The target is redox-active disulfide protein 2, a bacterial protein, and the sequence used here may be just one domain of it.

Target sequence: MEKIQVYGTGCASCEKLFNLARQAVQELGVDIEVEKIEDLNAMALAGVMRTPGLAFDGRVVLQGKLPTLSTLKNWIQQEHRC

The site takes in a helix from Leu40 to Ala46, a loop from Gly47 to Met49, and a strand from Arg59 to Gln63. The binder is a nanobody, numbered sequentially along its chain rather than by an antibody scheme. All structures and binding effects described here are computed, and none is measured.

Starting nanobody: QVQLVESGGGLVQAGGSLRLSCVVSGSISSDSVMGWYRQAPGKQRELVAAIASFGMAGYVDSVKGRFTISKDNAKKTVYLQMNSLKPEDTADYFCNLRRPGYSRYEVWGQGTQVTVSS

Structure prediction before any mutation:
Amino acid sequence: MEKIQVYGTGCASCEKLFNLARQAVQELGVDIEVEKIEDLNAMALAGVMRTPGLAFDGRVVLQGKLPTLSTLKNWIQQEHRC
Amino acid sequence: QVQLVESGGGLVQAGGSLRLSCVVSGSISSDSVMGWYRQAPGKQRELVAAIASFGMAGYVDSVKGRFTISKDNAKKTVYLQMNSLKPEDTADYFCNLRRPGYSRYEVWGQGTQVTVSS
Repeated sequence: MEKIQVYGTGCASCEKLFNLARQAVQELGVDIEVEKIEDLNAMALAGVMRTPGLAFDGRVVLQGKLPTLSTLKNWIQQEHRC
Repeated sequence: QVQLVESGGGLVQAGGSLRLSCVVSGSISSDSVMGWYRQAPGKQRELVAAIASFGMAGYVDSVKGRFTISKDNAKKTVYLQMNSLKPEDTADYFCNLRRPGYSRYEVWGQGTQVTVSS
């Protein structure tokens, strides 16, 4: 896994998810880029129906709610194991 | 169990139009996203358009203004209307259904070939 996408249009939960993703990547010490995406067409293509959206290399894994930091770190570790 | 069957492909001259259909058998959840992908010879499969259960659609730049994705919930069918076709649109076109979530639920159709002659 090389990239995490955070989909949102500037809502408080969207900013919180973005910060959680960056914190998780930093704490795990992995070389993963965290992108913030605010484009509605990009959300439709990814299948994000409710913000915030979280994707791993473009695959949406969660939307419309926030994970805990612990859950997010576990998911990133499982995807990064190569 | 969900199955997807595409139809509507064929040979068409550049500038022409085709409409692809994807019939869904089985249950479709309200959180499902359907889309069309294409794969040209020697290339990786790429997303073309996607549509959410409530009808919001998205398109890649190369097809915007030419292709329209739509659905008919009563018929459990997703369409791709392809207008102003170009030779570079030549590919196998695949219908896809996915559900967002960590569990990676995804279903593909068998594909339908579109060939655009110059």

At the outset, the nanobody's CDR2 loop and neighbouring framework meet the target's helix and loop, CDR1 touches that loop, and CDR3 reaches from the end of the helix along the strand. Every swap is in the nanobody, and each variant is compared with the current lead, initially this starting design.

What happens with asparagine in place of Phe54 in CDR2 and proline in place of Arg104 in CDR3?

Prediction: The variant is a better predicted binder and becomes the current lead. Asn54 packs against the target's Met49, which phenylalanine only grazed. Pro104 gives up arginine's salt bridge to the target's Glu79, but also removes a positive charge from beside the target's Arg59, where the binder's Tyr105 now rests. Either swap could be responsible, and the gain comes despite lost backbone hydrogen bonds to the strand.

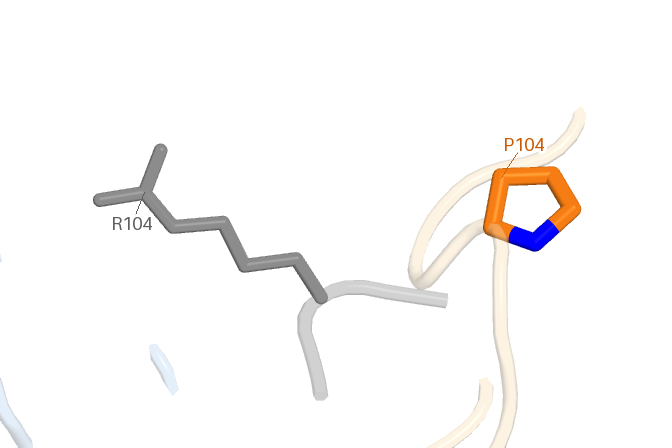
Proline in place of Arg104, with no target residue near enough to draw; close-ups show old side chains in gray, new ones in orange and target residues in blue. The close-ups each come from a single predicted structure, whose polar contacts are dashed; the text goes by what most predictions agree on, which may be fewer bonds.

How does CDR2 respond to glycine in place of Ala52 and aspartate in place of Tyr59?

Prediction: This variant is predicted to bind better, and both swaps are carried forward. Gly52 has less contact with the target's Met49, while Asp59 keeps the backbone hydrogen bond to the target's Asn41. The binder's Met56 gains packing against the target's Met43, so the smaller residues may let CDR2 settle differently on the helix.

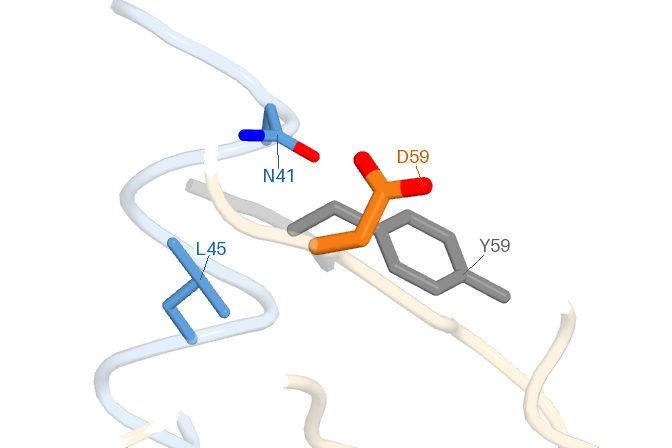
Aspartate in place of Tyr59, with the target's Asn41 and Leu45.

What about glutamate in place of Gly101 and tyrosine in place of Pro104, both in CDR3?

Prediction: The pair is expected to hurt and is set aside. Glu101 only skims the target's strand, where glycine had no stable contact, and neither residue at 104 engages the target. Some packing appears elsewhere, but the binder's Asp31 loses a salt bridge to the target's Arg50, and Tyr105 leaves the target's Arg59.

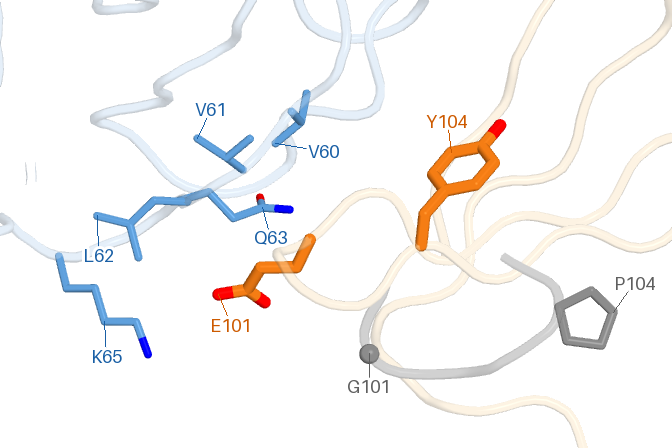
Glutamate in place of Gly101 and tyrosine in place of Pro104, with the target's Val60 through Gln63 and Lys65.

What if CDR3 takes glycine in place of Pro100, glutamate in place of Gly101 and glutamine in place of Glu106?

Prediction: The variant is predicted to bind more tightly and becomes the current lead with all three swaps. Glu101 now lies against the target's Val61, Leu62 and Gln63 and hydrogen-bonds to the Gln63 backbone. Gly100 touches the target lightly, as proline did, and position 106 stays out of contact. The binder's Asn54 also gains a hydrogen bond to the target's Met49 backbone.

The Asp31 and Tyr105 contacts disappear here too, so their loss alone cannot explain the previous result. Replacing rigid proline with flexible glycine may let the neighbouring glutamate seat itself, though the swaps are not separated.

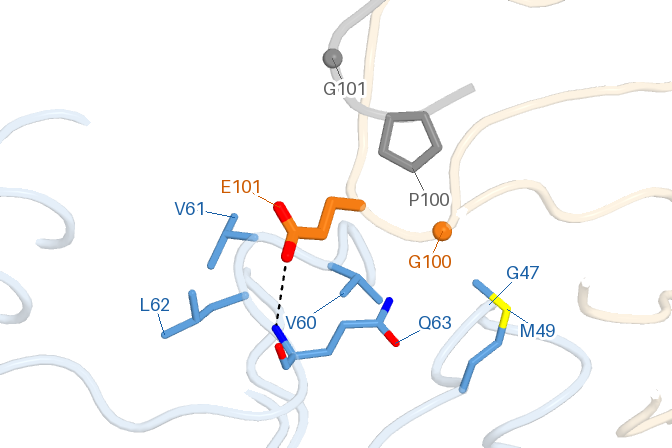
Glycine in place of Pro100 and glutamate in place of Gly101, with the target's Gly47, Met49 and Val60 through Gln63.

What comes of glycine in place of Met56 in CDR2, together with tyrosine in place of Pro104?

Prediction: This is a far poorer predicted binder, and the lead is unchanged. The variant cannot be placed reliably on the target. In the lead, the binder's Met56 covers the target's Met43 and Ala44, while Pro104 makes no lasting contact. Removing that nonpolar side chain is a plausible cause, although the tyrosine may contribute.

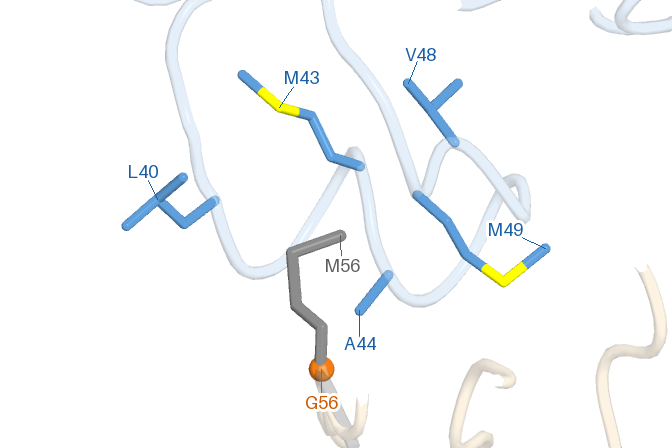
Glycine in place of Met56, overlaid on the earlier design's pose, with the target's Leu40, Met43, Ala44, Val48 and Met49.

How does the lead fare with isoleucine in place of Ser53 in CDR2 and phenylalanine in place of Tyr102 in CDR3?

Prediction: It is predicted to bind much worse, so neither swap stays. Ile53 loses serine's light touch on the target's Met49. Phe102 keeps the backbone pairing with the target's Val60 and packs against its Val61 and Trp75. However, the binder's Ala50 and Asn54 lose packing on the target's Leu45 and Met49, respectively, and Glu101 loses its hydrogen bond. The new aromatic contacts apparently do not compensate.

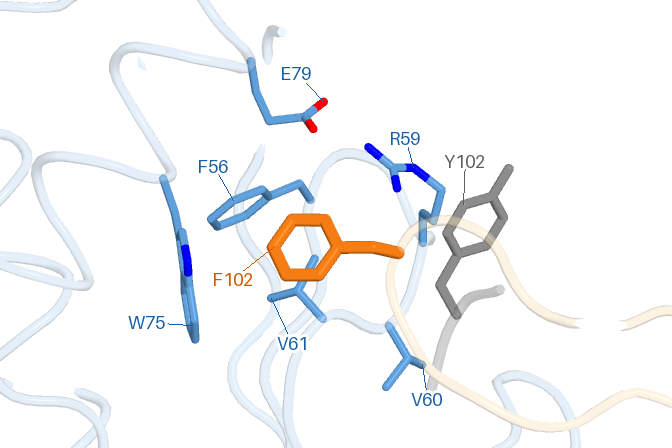
Phenylalanine in place of Tyr102, with the target's Phe56, Arg59, Val60, Val61, Trp75 and Glu79.

What follows from restoring three starting residues: phenylalanine in place of Asn54, tyrosine in place of Asp59 and glycine in place of Glu101?

Prediction: The combination is expected to hurt greatly and is dropped. Phe54 lets go of the target's Met49 and has no polar group to replace asparagine's hydrogen bond. Gly101 pairs with the backbone of the target's Val60 but lacks glutamate's reach along the strand. Tyr59 retains the bond to the target's Asn41, so the direct losses point toward positions 54 and 101.

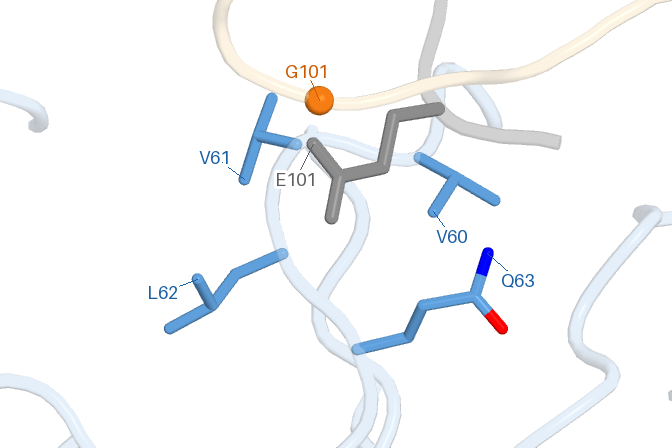
Glycine in place of Glu101, with the target's Val60 through Gln63.

What is the effect of threonine in place of Ala57, tyrosine in place of Asp59 and isoleucine in place of Gly100?

Prediction: Binding is predicted to be much weaker, and the lead stands. In CDR2, Thr57 and Tyr59 contact the helix much as their predecessors did. Ile100 packs against the target's Gly47 and Val60, which glycine only brushed, but the binder's Glu101 loses the target's Val61, and Tyr102 loses its Arg59. A branched residue at 100 may displace its neighbours.

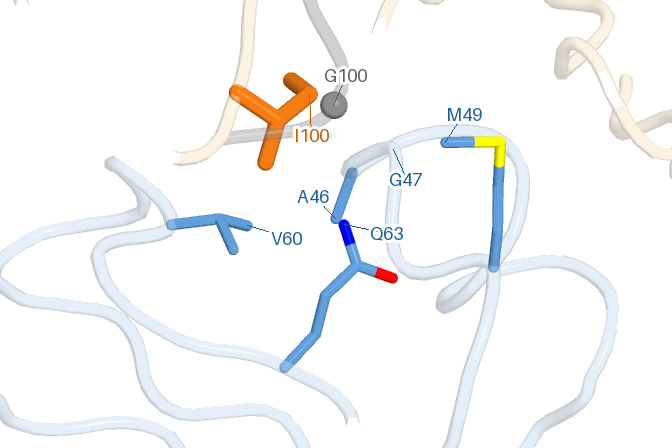
Isoleucine in place of Gly100, with the target's Ala46, Gly47, Met49, Val60 and Gln63.

Does anything change with proline in place of Ser103 and tyrosine in place of Pro104 in CDR3?

Prediction: The variant is predicted to bind about as well, and the current lead is kept. Neither original residue holds the target, nor does Pro103. Tyr104 packs against the target's Val60 and hydrogen-bonds to its backbone, while the binder's Tyr102 loses its own bond there. One attachment seems to be traded for another.

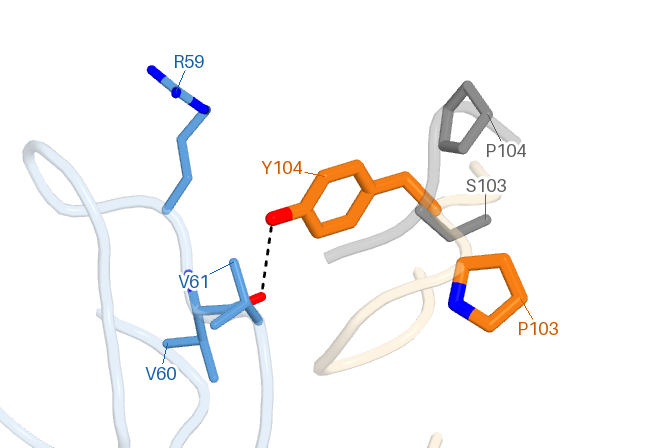
Proline in place of Ser103 and tyrosine in place of Pro104, with the target's Arg59, Val60 and Val61.

What happens with valine in place of Ala50, glutamate in place of Ser53 and aspartate in place of Glu101?

Prediction: The result is a much poorer predicted binder and is not kept. Val50 adds the target's Ala44 to the existing Leu45 contact, while Glu53 loses touch with the target's Met49. Asp101 barely reaches the strand and makes no hydrogen bond to the target's Gln63. It has glutamate's charge but is one carbon shorter, which suggests that length matters.

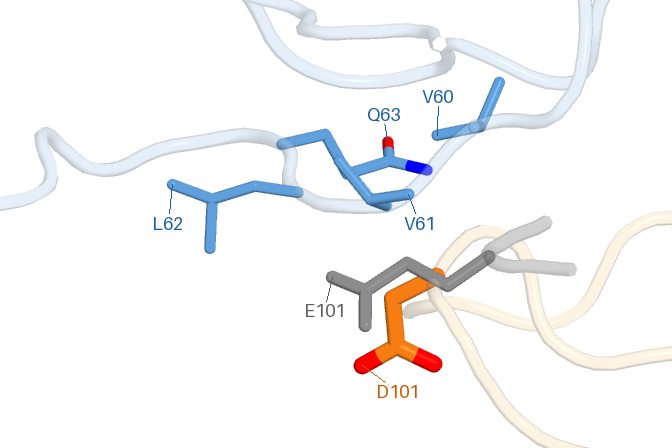
Aspartate in place of Glu101, with the target's Val60 through Gln63.

How do leucine in place of Gly52 and leucine in place of Asp59 work out in CDR2?

Prediction: They are expected to make little difference and are not adopted. Leu52 packs against the target's Ala44, Gly47 and Met49, well beyond glycine's reach, but the binder's Val33 and Asn54 lose their packing on Met49. Leu59 preserves the hydrogen bond to the target's Asn41, as befits a bond made through the binder's backbone.

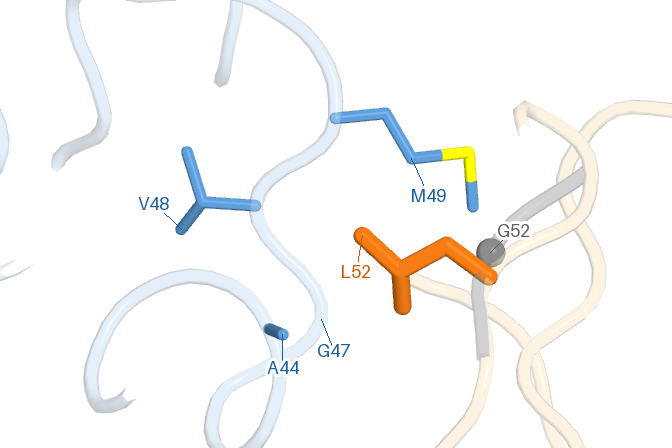
Leucine in place of Gly52, with the target's Ala44, Gly47, Val48 and Met49.

What about phenylalanine in place of Asp31 in CDR1 and phenylalanine in place of Met56 in CDR2?

Prediction: This variant is predicted to bind worse and is discarded. Phe31 loses aspartate's faint contact with the target's Met49. Phe56 only grazes the target's Ala44, whereas methionine packed against both Met43 and Ala44. A rigid ring may follow this helix less well than a flexible chain. Glu101 also loses its hydrogen bond.

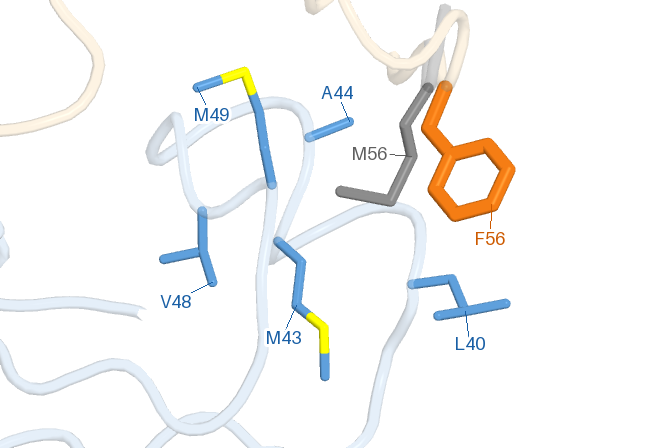
Phenylalanine in place of Met56, with the target's Leu40, Met43, Ala44, Val48 and Met49.

What if CDR3 keeps its charges, with lysine in place of Arg98 and aspartate in place of Glu101?

Prediction: The variant is predicted to bind far more weakly, and the lead remains. The binder's Arg98 hydrogen-bonds to the backbone of the target's Leu45 and Ala46, where a helix end offers exposed carbonyl oxygens. Lys98, without arginine's broad hydrogen-bonding tip, makes no lasting contact. Asp101 again only skims the strand. Shape appears to matter beyond charge, though the two effects cannot be separated.

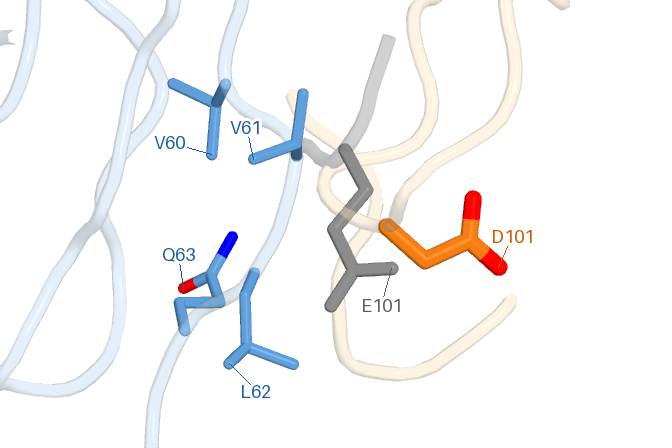
Aspartate in place of Glu101, beside the target's Val60, Val61, Leu62 and Gln63.

What results from leucine in place of Gly58, threonine in place of Asp59 and threonine in place of Glu101?

Prediction: These swaps are expected to hurt severely and are left behind. No dependable pose emerges, so the new contacts are unknown. In the lead, the binder's Gly58 sits beside the target's Asn41, Ala44 and Leu45, where leucine might not fit. Threonine at 101 may also be too short to replace glutamate.

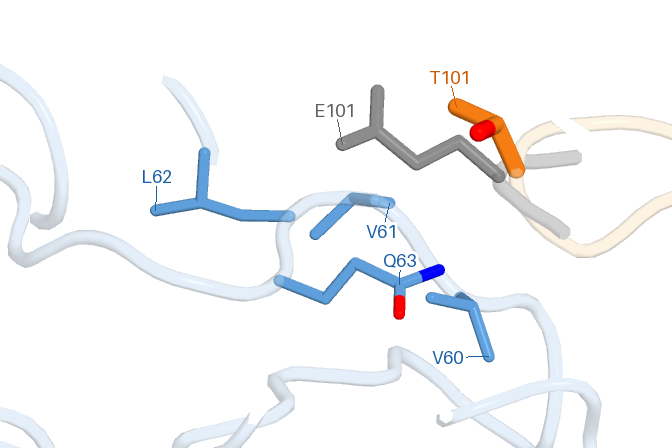
Threonine in place of Glu101, with the target's Val60 through Gln63.

How does the design respond to threonine in place of Ser32 in CDR1 and lysine in place of Glu101?

Prediction: It is a far poorer predicted binder, so the lead holds. Its position on the target is uncertain. Ser32 had only brushed the target's Met49, which makes the swap at 101 the likelier cause. Lysine has length, but it reverses the charge and cannot accept a hydrogen bond as glutamate does.

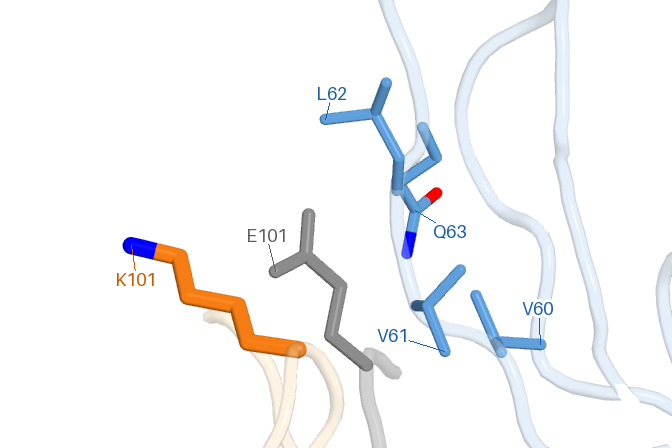
Lysine in place of Glu101, with the target's Val60 through Gln63.

What comes of leucine in place of Ser32 and alanine in place of Gly52?

Prediction: The variant is predicted to bind more weakly and is passed over. Leu32 touches the target's Met49 as lightly as serine did, while Ala52 packs against it. The binder's Asp31 regains its salt bridge, but its Val33 and framework Val60 lose the target's Met49 and Leu45, respectively. Bulk at 52 alone is an unlikely explanation, since the variant with leucine there held level.

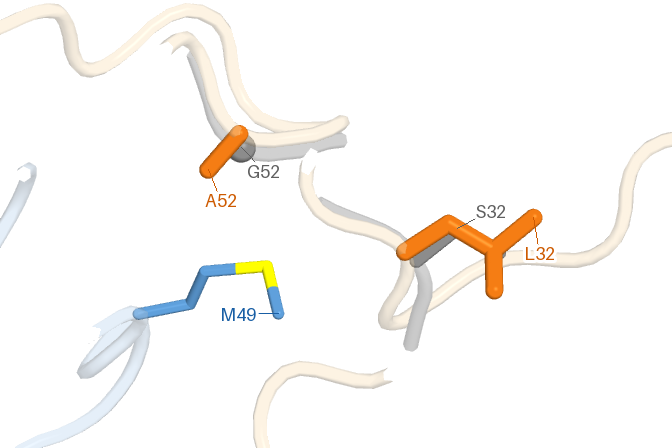
Leucine in place of Ser32 and alanine in place of Gly52, with the target's Met49.

What happens with proline in place of Ala50 and leucine in place of Glu101?

Prediction: The variant is predicted to bind far worse and is not taken up. No convincing complex is modelled. Proline could distort the backbone where the binder's Ala50 meets the target's Leu45, and leucine cannot make glutamate's side-chain hydrogen bond to the target's Gln63. Either could be the cause.

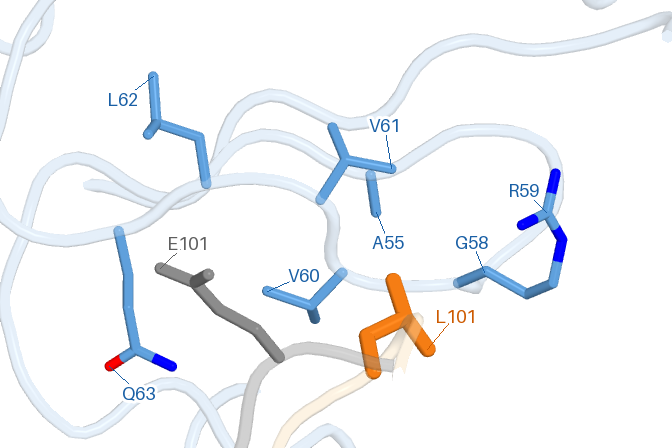
Leucine in place of Glu101, overlaid on the earlier design's pose, with the target's Ala55 and Gly58 through Gln63.

How does the lead fare with glycine in place of Ser53 and phenylalanine in place of Tyr102?

Prediction: The pair is expected to hurt and is not retained. Gly53 brushes the target's Met49 just as serine did. Phe102 again packs against the target's Val61 and Trp75, and again the binder's Glu101 loses its hydrogen bond to Gln63. The repeat suggests that removing the tyrosine hydroxyl shifts CDR3 along the strand, although position 53 changes both times.

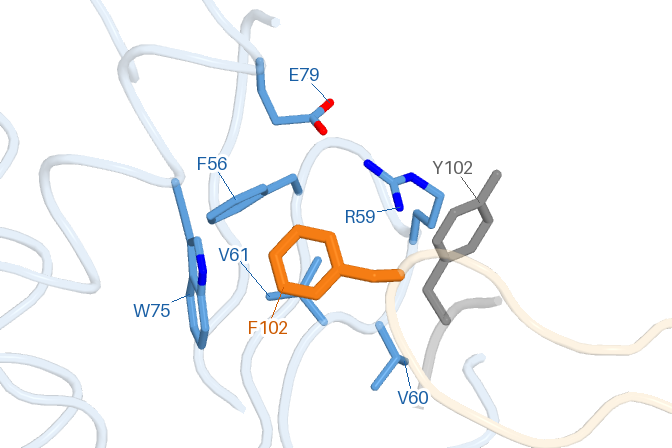
Phenylalanine in place of Tyr102, beside the target's Phe56, Arg59, Val60, Val61, Trp75 and Glu79.

The best design overall is the fourth variant, which carries Gly52, Asn54, Asp59, Gly100, Glu101, Pro104 and Gln106. It is predicted to bind far better than the starting nanobody, with moderate confidence in the modelled interface.

Final nanobody: QVQLVESGGGLVQAGGSLRLSCVVSGSISSDSVMGWYRQAPGKQRELVAAIGSNGMAGDVDSVKGRFTISKDNAKKTVYLQMNSLKPEDTADYFCNLRRGEYSPYQVWGQGTQVTVSS

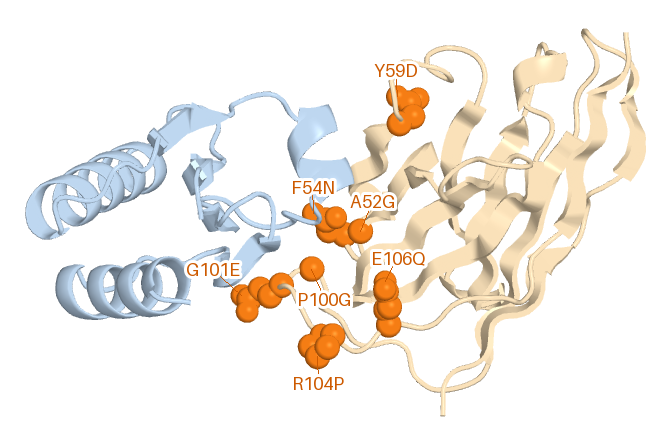
The whole final complex, with the target in pale blue, the binder in pale orange and side chains that differ from the start as orange spheres.

Against this target, the predictions favor nonpolar packing on the helix and loop, combined with hydrogen bonds to exposed backbone. The binder's Leu47, Ala50 and Val60 gather around the target's Leu45, flexible Met56 covers its Met43 and Ala44, and Val33 meets its Gly47 and Met49. Among the polar side chains, the favored ones are a compact asparagine at 54 for the target's Met49, arginine at 98 for the helix end, and glutamate at 101, long enough to lie along the strand and bond to Gln63. Glycine at 100 appears to help that fit, and Tyr102 pairs with the strand's backbone.

Binder positions 52, 59, 103 and 104 seem more forgiving, at least in some combinations. The predictions argue against shortening Glu101, making it nonpolar or reversing its charge, replacing Arg98 or Met56, and adding bulk at 58 or 100. Because swaps always come in groups, these preferences remain inferences. Extra packing repeatedly brings no predicted gain when established contacts are lost along with it.